# Fitting a nanobody to an ATP synthase subunit, swap by swap

The surface this binder covers is a patch of beta strands and neighbouring loops, where exposed backbone runs alongside hydrophobic and polar side chains. It belongs to an ATP synthase F1 complex delta/epsilon subunit N-terminal domain-containing protein from the Parcubacteria group. The binder is a 125-residue nanobody. All structures and binding outcomes here come from a model, and none has been measured.

Target sequence: MSENNMHVSVYSLGKTLYEGTVASATLPAEDGVIGILPHHVPLMTALKSGQMAVHTETGEQTFSIAGGFAYTDGKYLVVLAD

Starting nanobody: QVQLVESGGGLVQAGGSLRLACIASGRTFSIAYSAWFRQAPGKEREFVAAIGWDGVLRYYGESVKGRFTISRDNAKNTVYLQMNRLKPEDTAVYFCAATESYYTFLGKPRAWGFWGQGTQVTVSS

Predicted starting complex, target first:
């Protein structure tokens, strides 16, 4: 449970901005920054303009996005950025 | 059930440092995130910092970035808040919080199901 990862794909305008396996992510959701850990419960949320981040054991990567949508099923996190 | 107890608060001069500790007991294996919030008199609870169960995710409020560090020691079921370069505006009651939810709106107090009783931090000018 504690060593689970998720696969993250971030797409914008037909381009892949990021793809990788991460331990966690933060997203700029409409209602505030949401933290996402790997698990089995699905979530879909609208995103606003802001910073998203992905976290691995070796570091953090941040991306500016202009909004969009995110979907996760606990193993995959897909961000469709504007 | 999870119980949270804070310690380490007190009076400190501006520019000084304090380290807060939050000890969790009960069903601590179910905790997904821990956080610190603070509340000054007449203000709403303000998010300070959050940490994931494995210590990898760490997220900070804008007003404390670069001055405060959140960390954890899972062997002791303890989350720490190292507060450096303290300012009078950091004066508040600091609360430890925890959630079992793997998806959490980090800055919203309502997203957190377990709370400590708080510890007072007073920063004199």
């Amino acid at each position: 449970m504690s060593e689970n990862n998720m696969h993250v794909s971030v797409y914008s305008l037909g381009k892949t901005l990021y793809e990788g396996t991460v331990a966690s992510a933060t997203l700029p959701a409409e209602d505030g920054v949401i933290g996402i850990l790997p698990h089995h419960v699905p979530l879909m949320t609208a995103l606003k303009s802001g910073q998203m981040a992905v976290h691995t054991e070796t570091g953090e990567q941040t991306f500016s996005i202009a909004g969009g949508f995110a979907y996760t099923d606990g193993k995959y996190l897909v961000v469709l950025a504007d | 059930q999870v119980q949270l107890v804070e310690s380490g608060g007190g009076l400190v001069q501006a520019g000084g440092s304090l380290r807060l500790a939050c000890i969790a007991s009960g069903r601590t294996f179910s905790i997904a995130y821990s956080a610190w919030f603070r509340q000054a008199p007449g203000k709403e609870r303000e998010f300070v910092a959050a940490i994931g169960w494995d210590g990898v995710l760490r997220y900070y409020g804008e007003s404390v970035k670069g001055r405060f560090t959140i960390s954890r020691d899972n062997a002791k079921n303890t989350v720490y808040l190292q507060m450096n370069r303290l300012k009078p505006e950091d004066t508040a009651v600091y609360f430890c919080a925890a959630t079992e939810s793997y998806y959490t709106f980090l800055g919203k107090p309502r997203a957190w199901g377990f709370w400590g009783q708080g510890t007072q931090v007073t920063v004199s000018s």

Residues are numbered sequentially along each chain, not by an antibody scheme. At the start, the binder's CDR3 loop pairs with the target backbone to backbone: Y102, T104 and L106 hydrogen-bond to target L37, G35 and V33, respectively. CDR1 meets the same stretch, while CDR2 reaches toward target S24, T26 and H55.

Every swap is made in the binder. Each step is compared with the reference, meaning the best design so far.

## 1. L57V

Binder L57, in CDR2, rests against target S24, T26 and H55. Is L57V worth making?

Prediction: Probably not; binding is expected to fall sharply, so the reference stays. The model cannot place this variant reliably. Valine is shorter and branches nearer the backbone, so it may not reach the surface that leucine covers.

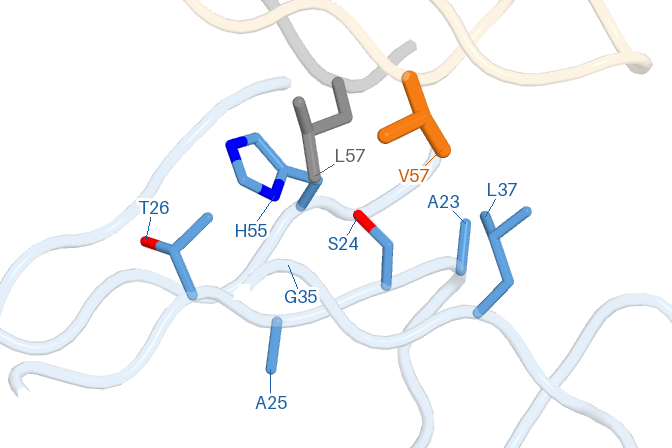
L57V near target S24, T26 and H55, with the old side chain gray, the new one orange and target residues blue. Throughout, dashed lines are the polar contacts of just the one model drawn; the text counts only contacts that most of the models share.

## 2. D54F and Y103T

Binder D54, in CDR2, only grazes target A23, while Y103, in CDR3, lies against target I36 and L43. Which way does binding move with D54F and Y103T?

Prediction: Downward; modelled binding deteriorates, and neither swap is kept. No dependable arrangement emerges. Taking a ring away from hydrophobic neighbours is a plausible cost, but D54F could also be responsible.

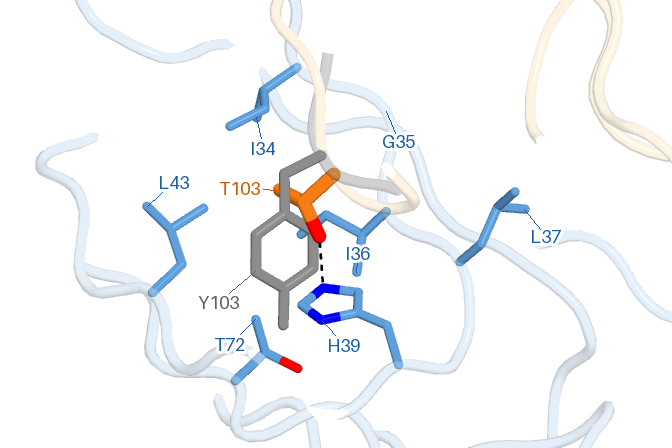
Y103T beside target I34, I36 and L43.

## 3. Y59Q

Binder Y59, in CDR2, leans on target V33. Would Y59Q make the binder better?

Prediction: Probably not; it looks far worse and is dropped. Its position on the target is uncertain. Glutamine can still hydrogen-bond, but its flexible, polar chain may be a poor substitute for a flat ring beside valine.

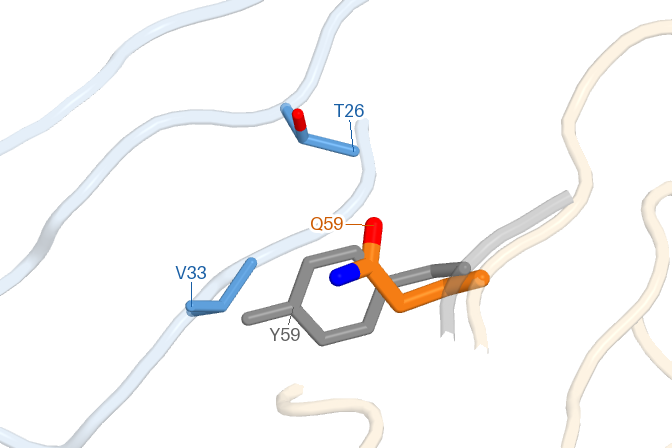
Y59Q with target T26 and V33.

## 4. Y59I

Y59I puts a branched hydrocarbon in place of the same tyrosine against target V33. Does it make the association less stable?

Prediction: Yes, much less stable in the model, so tyrosine stays. Again there is no trustworthy structure. Together with step 3, this suggests that hydrophobicity alone is insufficient and that a ring's breadth matters.

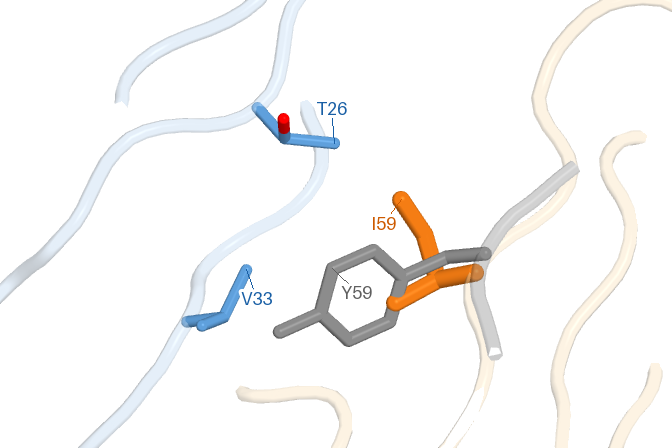
Y59I with target T26 and V33.

## 5. G107W

Binder G107, in CDR3, just brushes target V33. What is the binding outcome of G107W?

Prediction: A large computed reduction, and glycine is retained. With no reliable placement, the cause is open. Tryptophan may crowd the loop, or the backbone may need a bend that glycine adopts more easily.

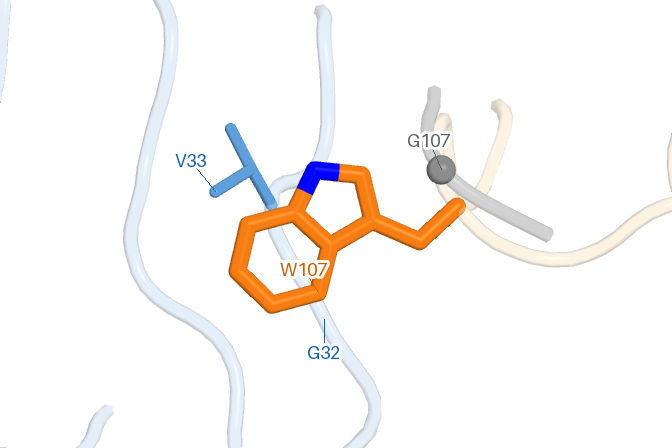
G107W next to target G32 and V33.

## 6. L57W and L106F

Binder L57 meets target S24, T26 and H55. Binder L106, in CDR3, covers target G35 and pairs with the backbone of V33. Are L57W and L106F worth making together?

Prediction: Probably not; a steep fall in binding is predicted, and both are discarded. The model settles on no clear complex. Two larger rings might compete for room, though either alone could be the problem.

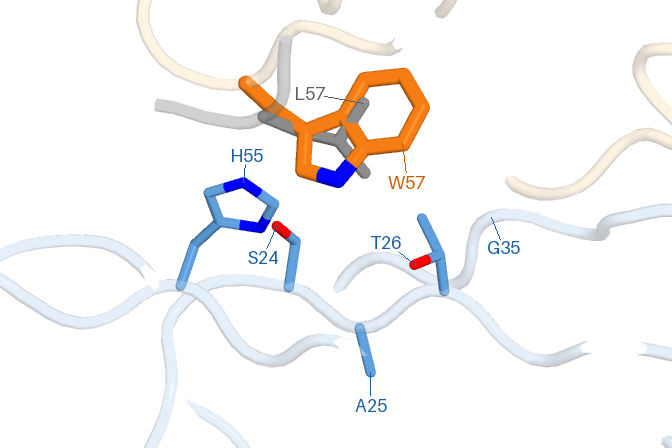
L57W among target S24, T26 and H55.

## 7. T104D

Binder T104 sits midway along the CDR3 pairing, its backbone bonded to that of target G35. In which direction, if any, does T104D shift binding?

Prediction: Far downward in the model, leaving the reference unchanged. The new contacts cannot be read with confidence. Aspartate favors strand geometry less than threonine does, and its charge might also be unwelcome near target D31.

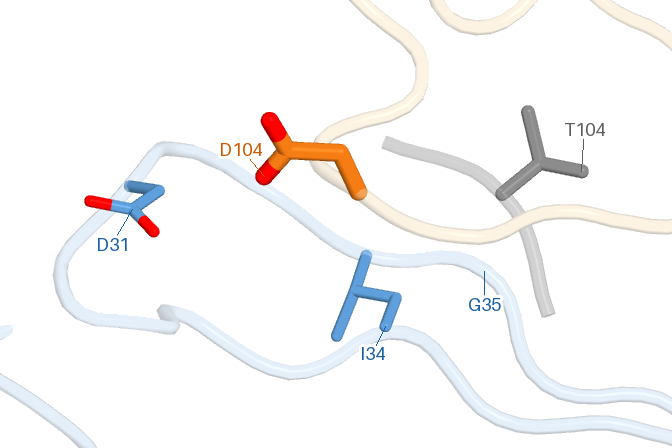
T104D laid onto the earlier design's pose, with target D31, I34 and G35.

## 8. Y102R

Binder Y102, in CDR3, lies against target L37 and shares a backbone hydrogen bond with it. Would Y102R make the binder better?

Prediction: Probably, yes. Computed binding improves, and this variant becomes the reference.

R102 preserves those interactions, reaches target H39 and hydrogen-bonds to the backbone of target P38. Binder W53 also gains contact with target L37. Arginine's long stem and hydrogen-donating tip probably suit a loop with accessible backbone oxygen.

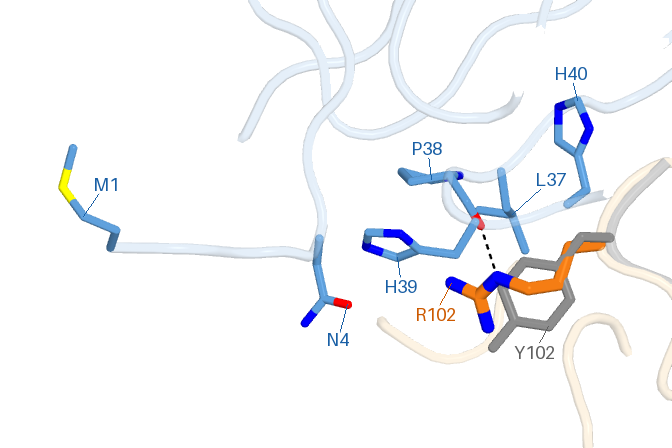
Y102R beside target L37, P38 and H39.

## 9. Y33W and G107I

Binder Y33, in CDR1, touches target G35 and L37 and hydrogen-bonds to the backbone of G35 and I36. Binder G107 skims target V33. Do Y33W and G107I make the association less stable?

Prediction: Yes, modelled stability falls, and the pair is set aside.

W33 contacts target G35, I36 and L37 without tyrosine's hydrogen bonds, and I107 still hardly reaches target V33. Binder V56 and L57 gain target A23 and A25, respectively, while R102 loses target H39. The added bulk may shift the binder's seating, but the two effects cannot be separated here.

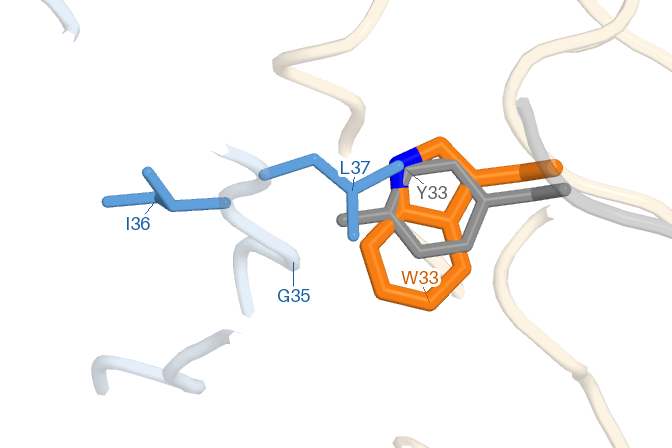
Y33W against target G35, I36 and L37.

## 10. R102L and L106E

Binder R102 engages target L37, P38 and H39, while L106 meets target V33 and G35. What happens to binding with R102L and L106E?

Prediction: A large reduction is expected, so neither is carried forward. The bound arrangement is unresolved. Leucine's side chain cannot donate a hydrogen bond to target P38, and glutamate may bury a charge near target G35. Either could hurt.

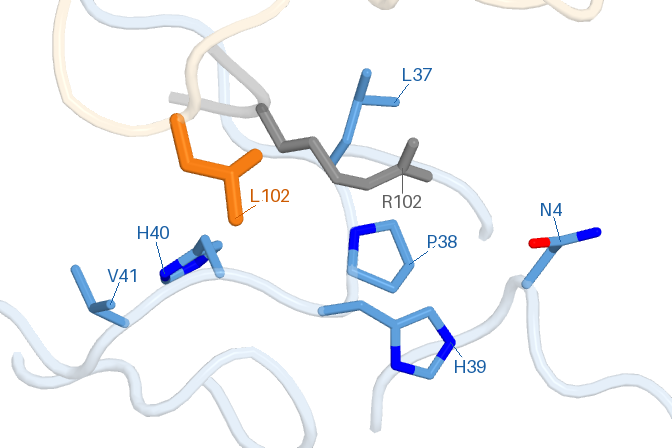
R102L laid onto the earlier design's pose, with target L37, P38 and H39.

## 11. Y33F and V56I

Binder Y33 lies along target G35 to L37, hydrogen-bonding to the backbone there, and V56, in CDR2, touches target H55. Are Y33F and V56I worth a try?

Prediction: Probably, yes. A gain in binding is predicted, and both enter the reference.

F33 gives up the hydrogen bonds but fits against target G35, I36 and L37. I56 keeps target H55 and adds A23, T56 and E57, while binder Y103 trades target I34 for V41. Isoleucine's wider reach may help, though neither swap is tested alone. The hydroxyl at binder position 33 appears dispensable in this combination.

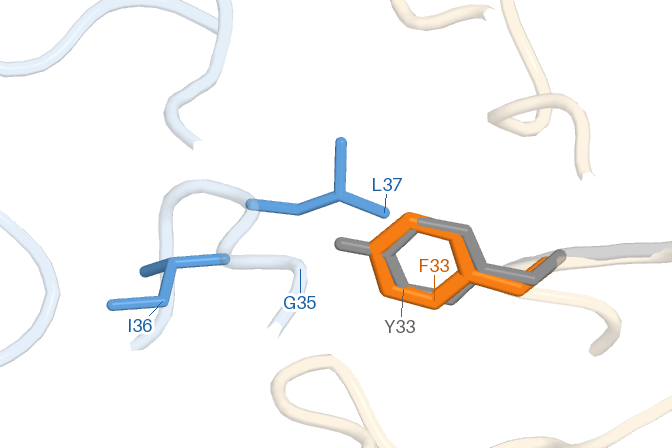
Y33F against target G35, I36 and L37.

## 12. Y103R and L106T

Binder Y103 now sits among target H39, V41 and L43, and L106 still meets target V33 and G35. Which way do Y103R and L106T move binding?

Prediction: Steeply downward in the model, and the reference holds. No convincing complex appears. Arginine may bring charge into a largely hydrophobic patch, or threonine may be too short to cover target G35.

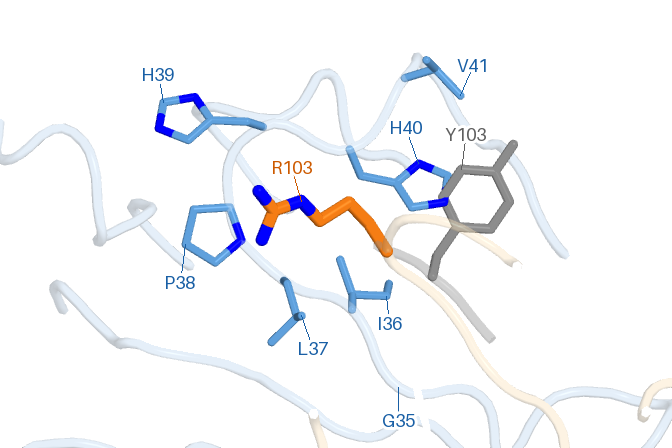
Y103R near target I36, H39 and V41.

## 13. F33H and L106Q

Binder F33 lines target G35, I36 and L37. Binder L106 also covers target G35, beside its backbone bond to V33. Would F33H and L106Q improve the binder?

Prediction: Probably not; the variant looks far worse and is left behind. Its placement is too uncertain to show contacts. Both swaps add polarity around target G35, where shedding water may cost more than any new bonds repay.

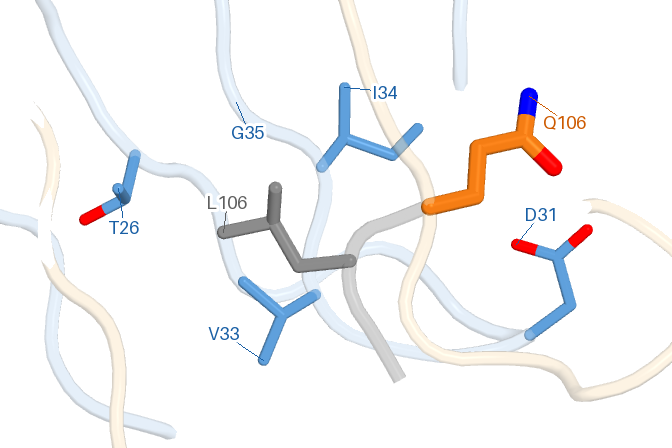
L106Q near target T26, V33 and G35.

## 14. L57N and L106M

Binder L57 spans target S24, T26 and H55, while L106 rests over target G35 and bonds to V33. Do L57N and L106M destabilize the association?

Prediction: Yes, it is computed to be much less stable, so both leucines stay.

N57 keeps target S24 and H55 but loses T26. M106 keeps the backbone bond to target V33 but loses G35. The likely lesson is that backbone pairing needs close side-chain packing around it, although each swap's share is unknown.

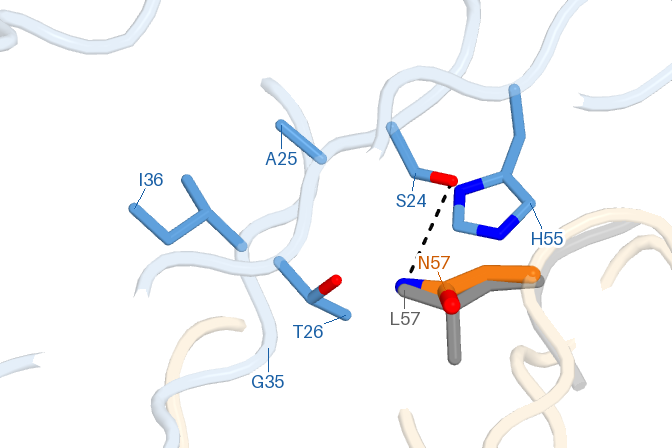
L57N among target S24, T26 and H55.

## 15. F33W

Binder F33 rests along target G35, I36 and L37. What is the binding outcome of F33W alone?

Prediction: A large reduction in modelled binding, and phenylalanine remains.

W33 touches the same residues, and binder L57 and Y103 even gain target A25 and I34, respectively. The contacts therefore do not explain the loss. Tryptophan may be too large to sit comfortably, which would also fit step 9.

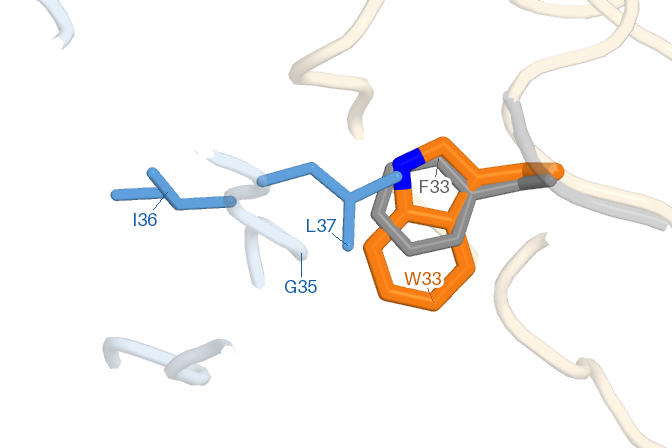
F33W against target G35, I36 and L37.

## 16. R102Y and F105R

Binder R102 touches target L37 and H39 and bonds to the backbone of L37 and P38. Binder F105, in CDR3, covers target D31, G32 and I34. Are R102Y and F105R worthwhile?

Prediction: Probably not; binding is predicted to fall, and neither is adopted.

Y102 keeps target L37 and H39 but lacks the P38 bond, and binder W53 loses target L37. R105 forms a salt bridge with target D31 and keeps I34, but leaves G32. Reversing step 8 plausibly costs more than an exposed salt bridge returns, so F105R alone remains undecided.

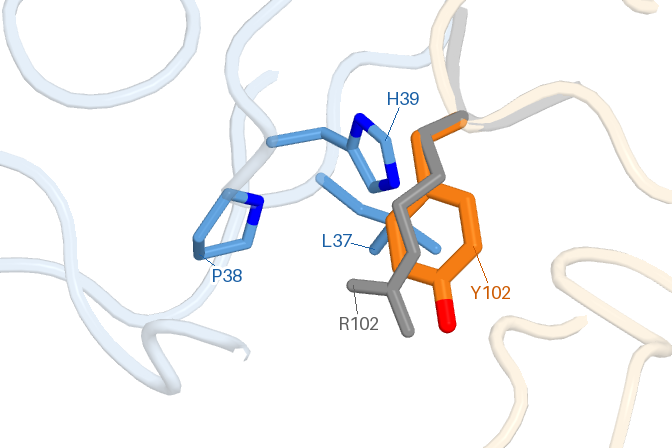
R102Y beside target L37, P38 and H39.

## 17. Y59W and L106Y

Binder Y59 leans on target V33, while L106 pairs with that residue's backbone and covers target G35. In which direction do Y59W and L106Y take binding?

Prediction: Upward; computed binding improves, and the pair joins the reference.

W59 moves onto target T26, A53 and H55. Y106 keeps the backbone bond, lies across target T26, V33, I34 and G35, and hydrogen-bonds to T26. Binder L57 gives up target T26, and Y103 trades target V41 for I34. The rings may complement each other, with Y106 covering the valine that W59 leaves, but neither can be credited alone.

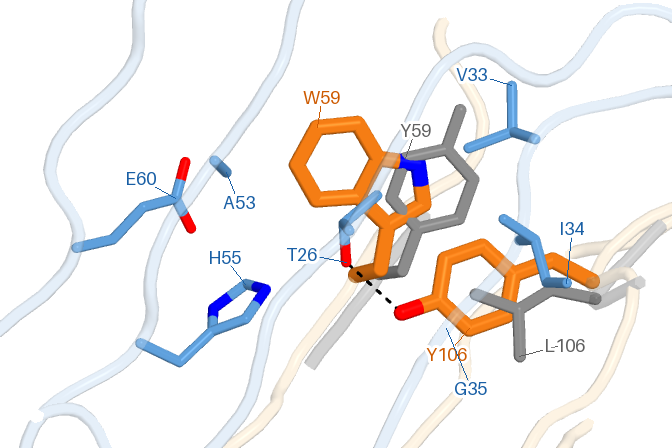
L106Y and Y59W with target T26, V33, G35, A53 and H55.

## What this target wants

The best design is the one from step 17, carrying Y33F, V56I, Y59W, Y102R and L106Y. It is predicted to bind far better than the start, and its interface is modelled with confidence.

Final nanobody: QVQLVESGGGLVQAGGSLRLACIASGRTFSIAFSAWFRQAPGKEREFVAAIGWDGILRWYGESVKGRFTISRDNAKNTVYLQMNRLKPEDTAVYFCAATESRYTFYGKPRAWGFWGQGTQVTVSS

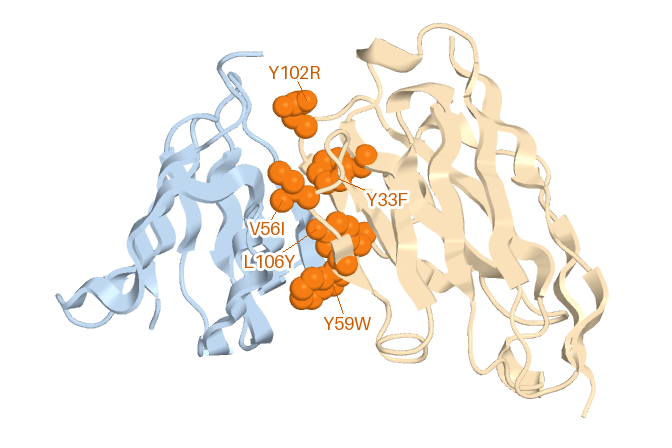
The whole final complex, with the target pale blue, the binder pale orange and side chains that differ from the start as orange spheres.

The predictions favor a CDR3 whose backbone at 102, 104 and 106 pairs with target L37, G35 and V33. Arginine at binder 102, reaching the target's P38 backbone, is the only gain traced to a single swap. Threonine is preferred over aspartate at 104, and glycine over tryptophan at 107. Binder Y103 and F105 supply rings against target I34 and its neighbours, while K108, never varied, bonds to the backbone of target D31.

Around that pairing, the predictions favor closely sized, mostly hydrophobic binder side chains: phenylalanine at 33 together with isoleucine at 56, leucine at 57, and tryptophan at 59 together with tyrosine at 106. They disfavor tryptophan at 33, valine at 57 and losing the ring at 59. Variants with nonaromatic polar residues at 103 or 106 also fare poorly, though always alongside another swap. Extra contacts or a new salt bridge do not by themselves ensure better predicted binding.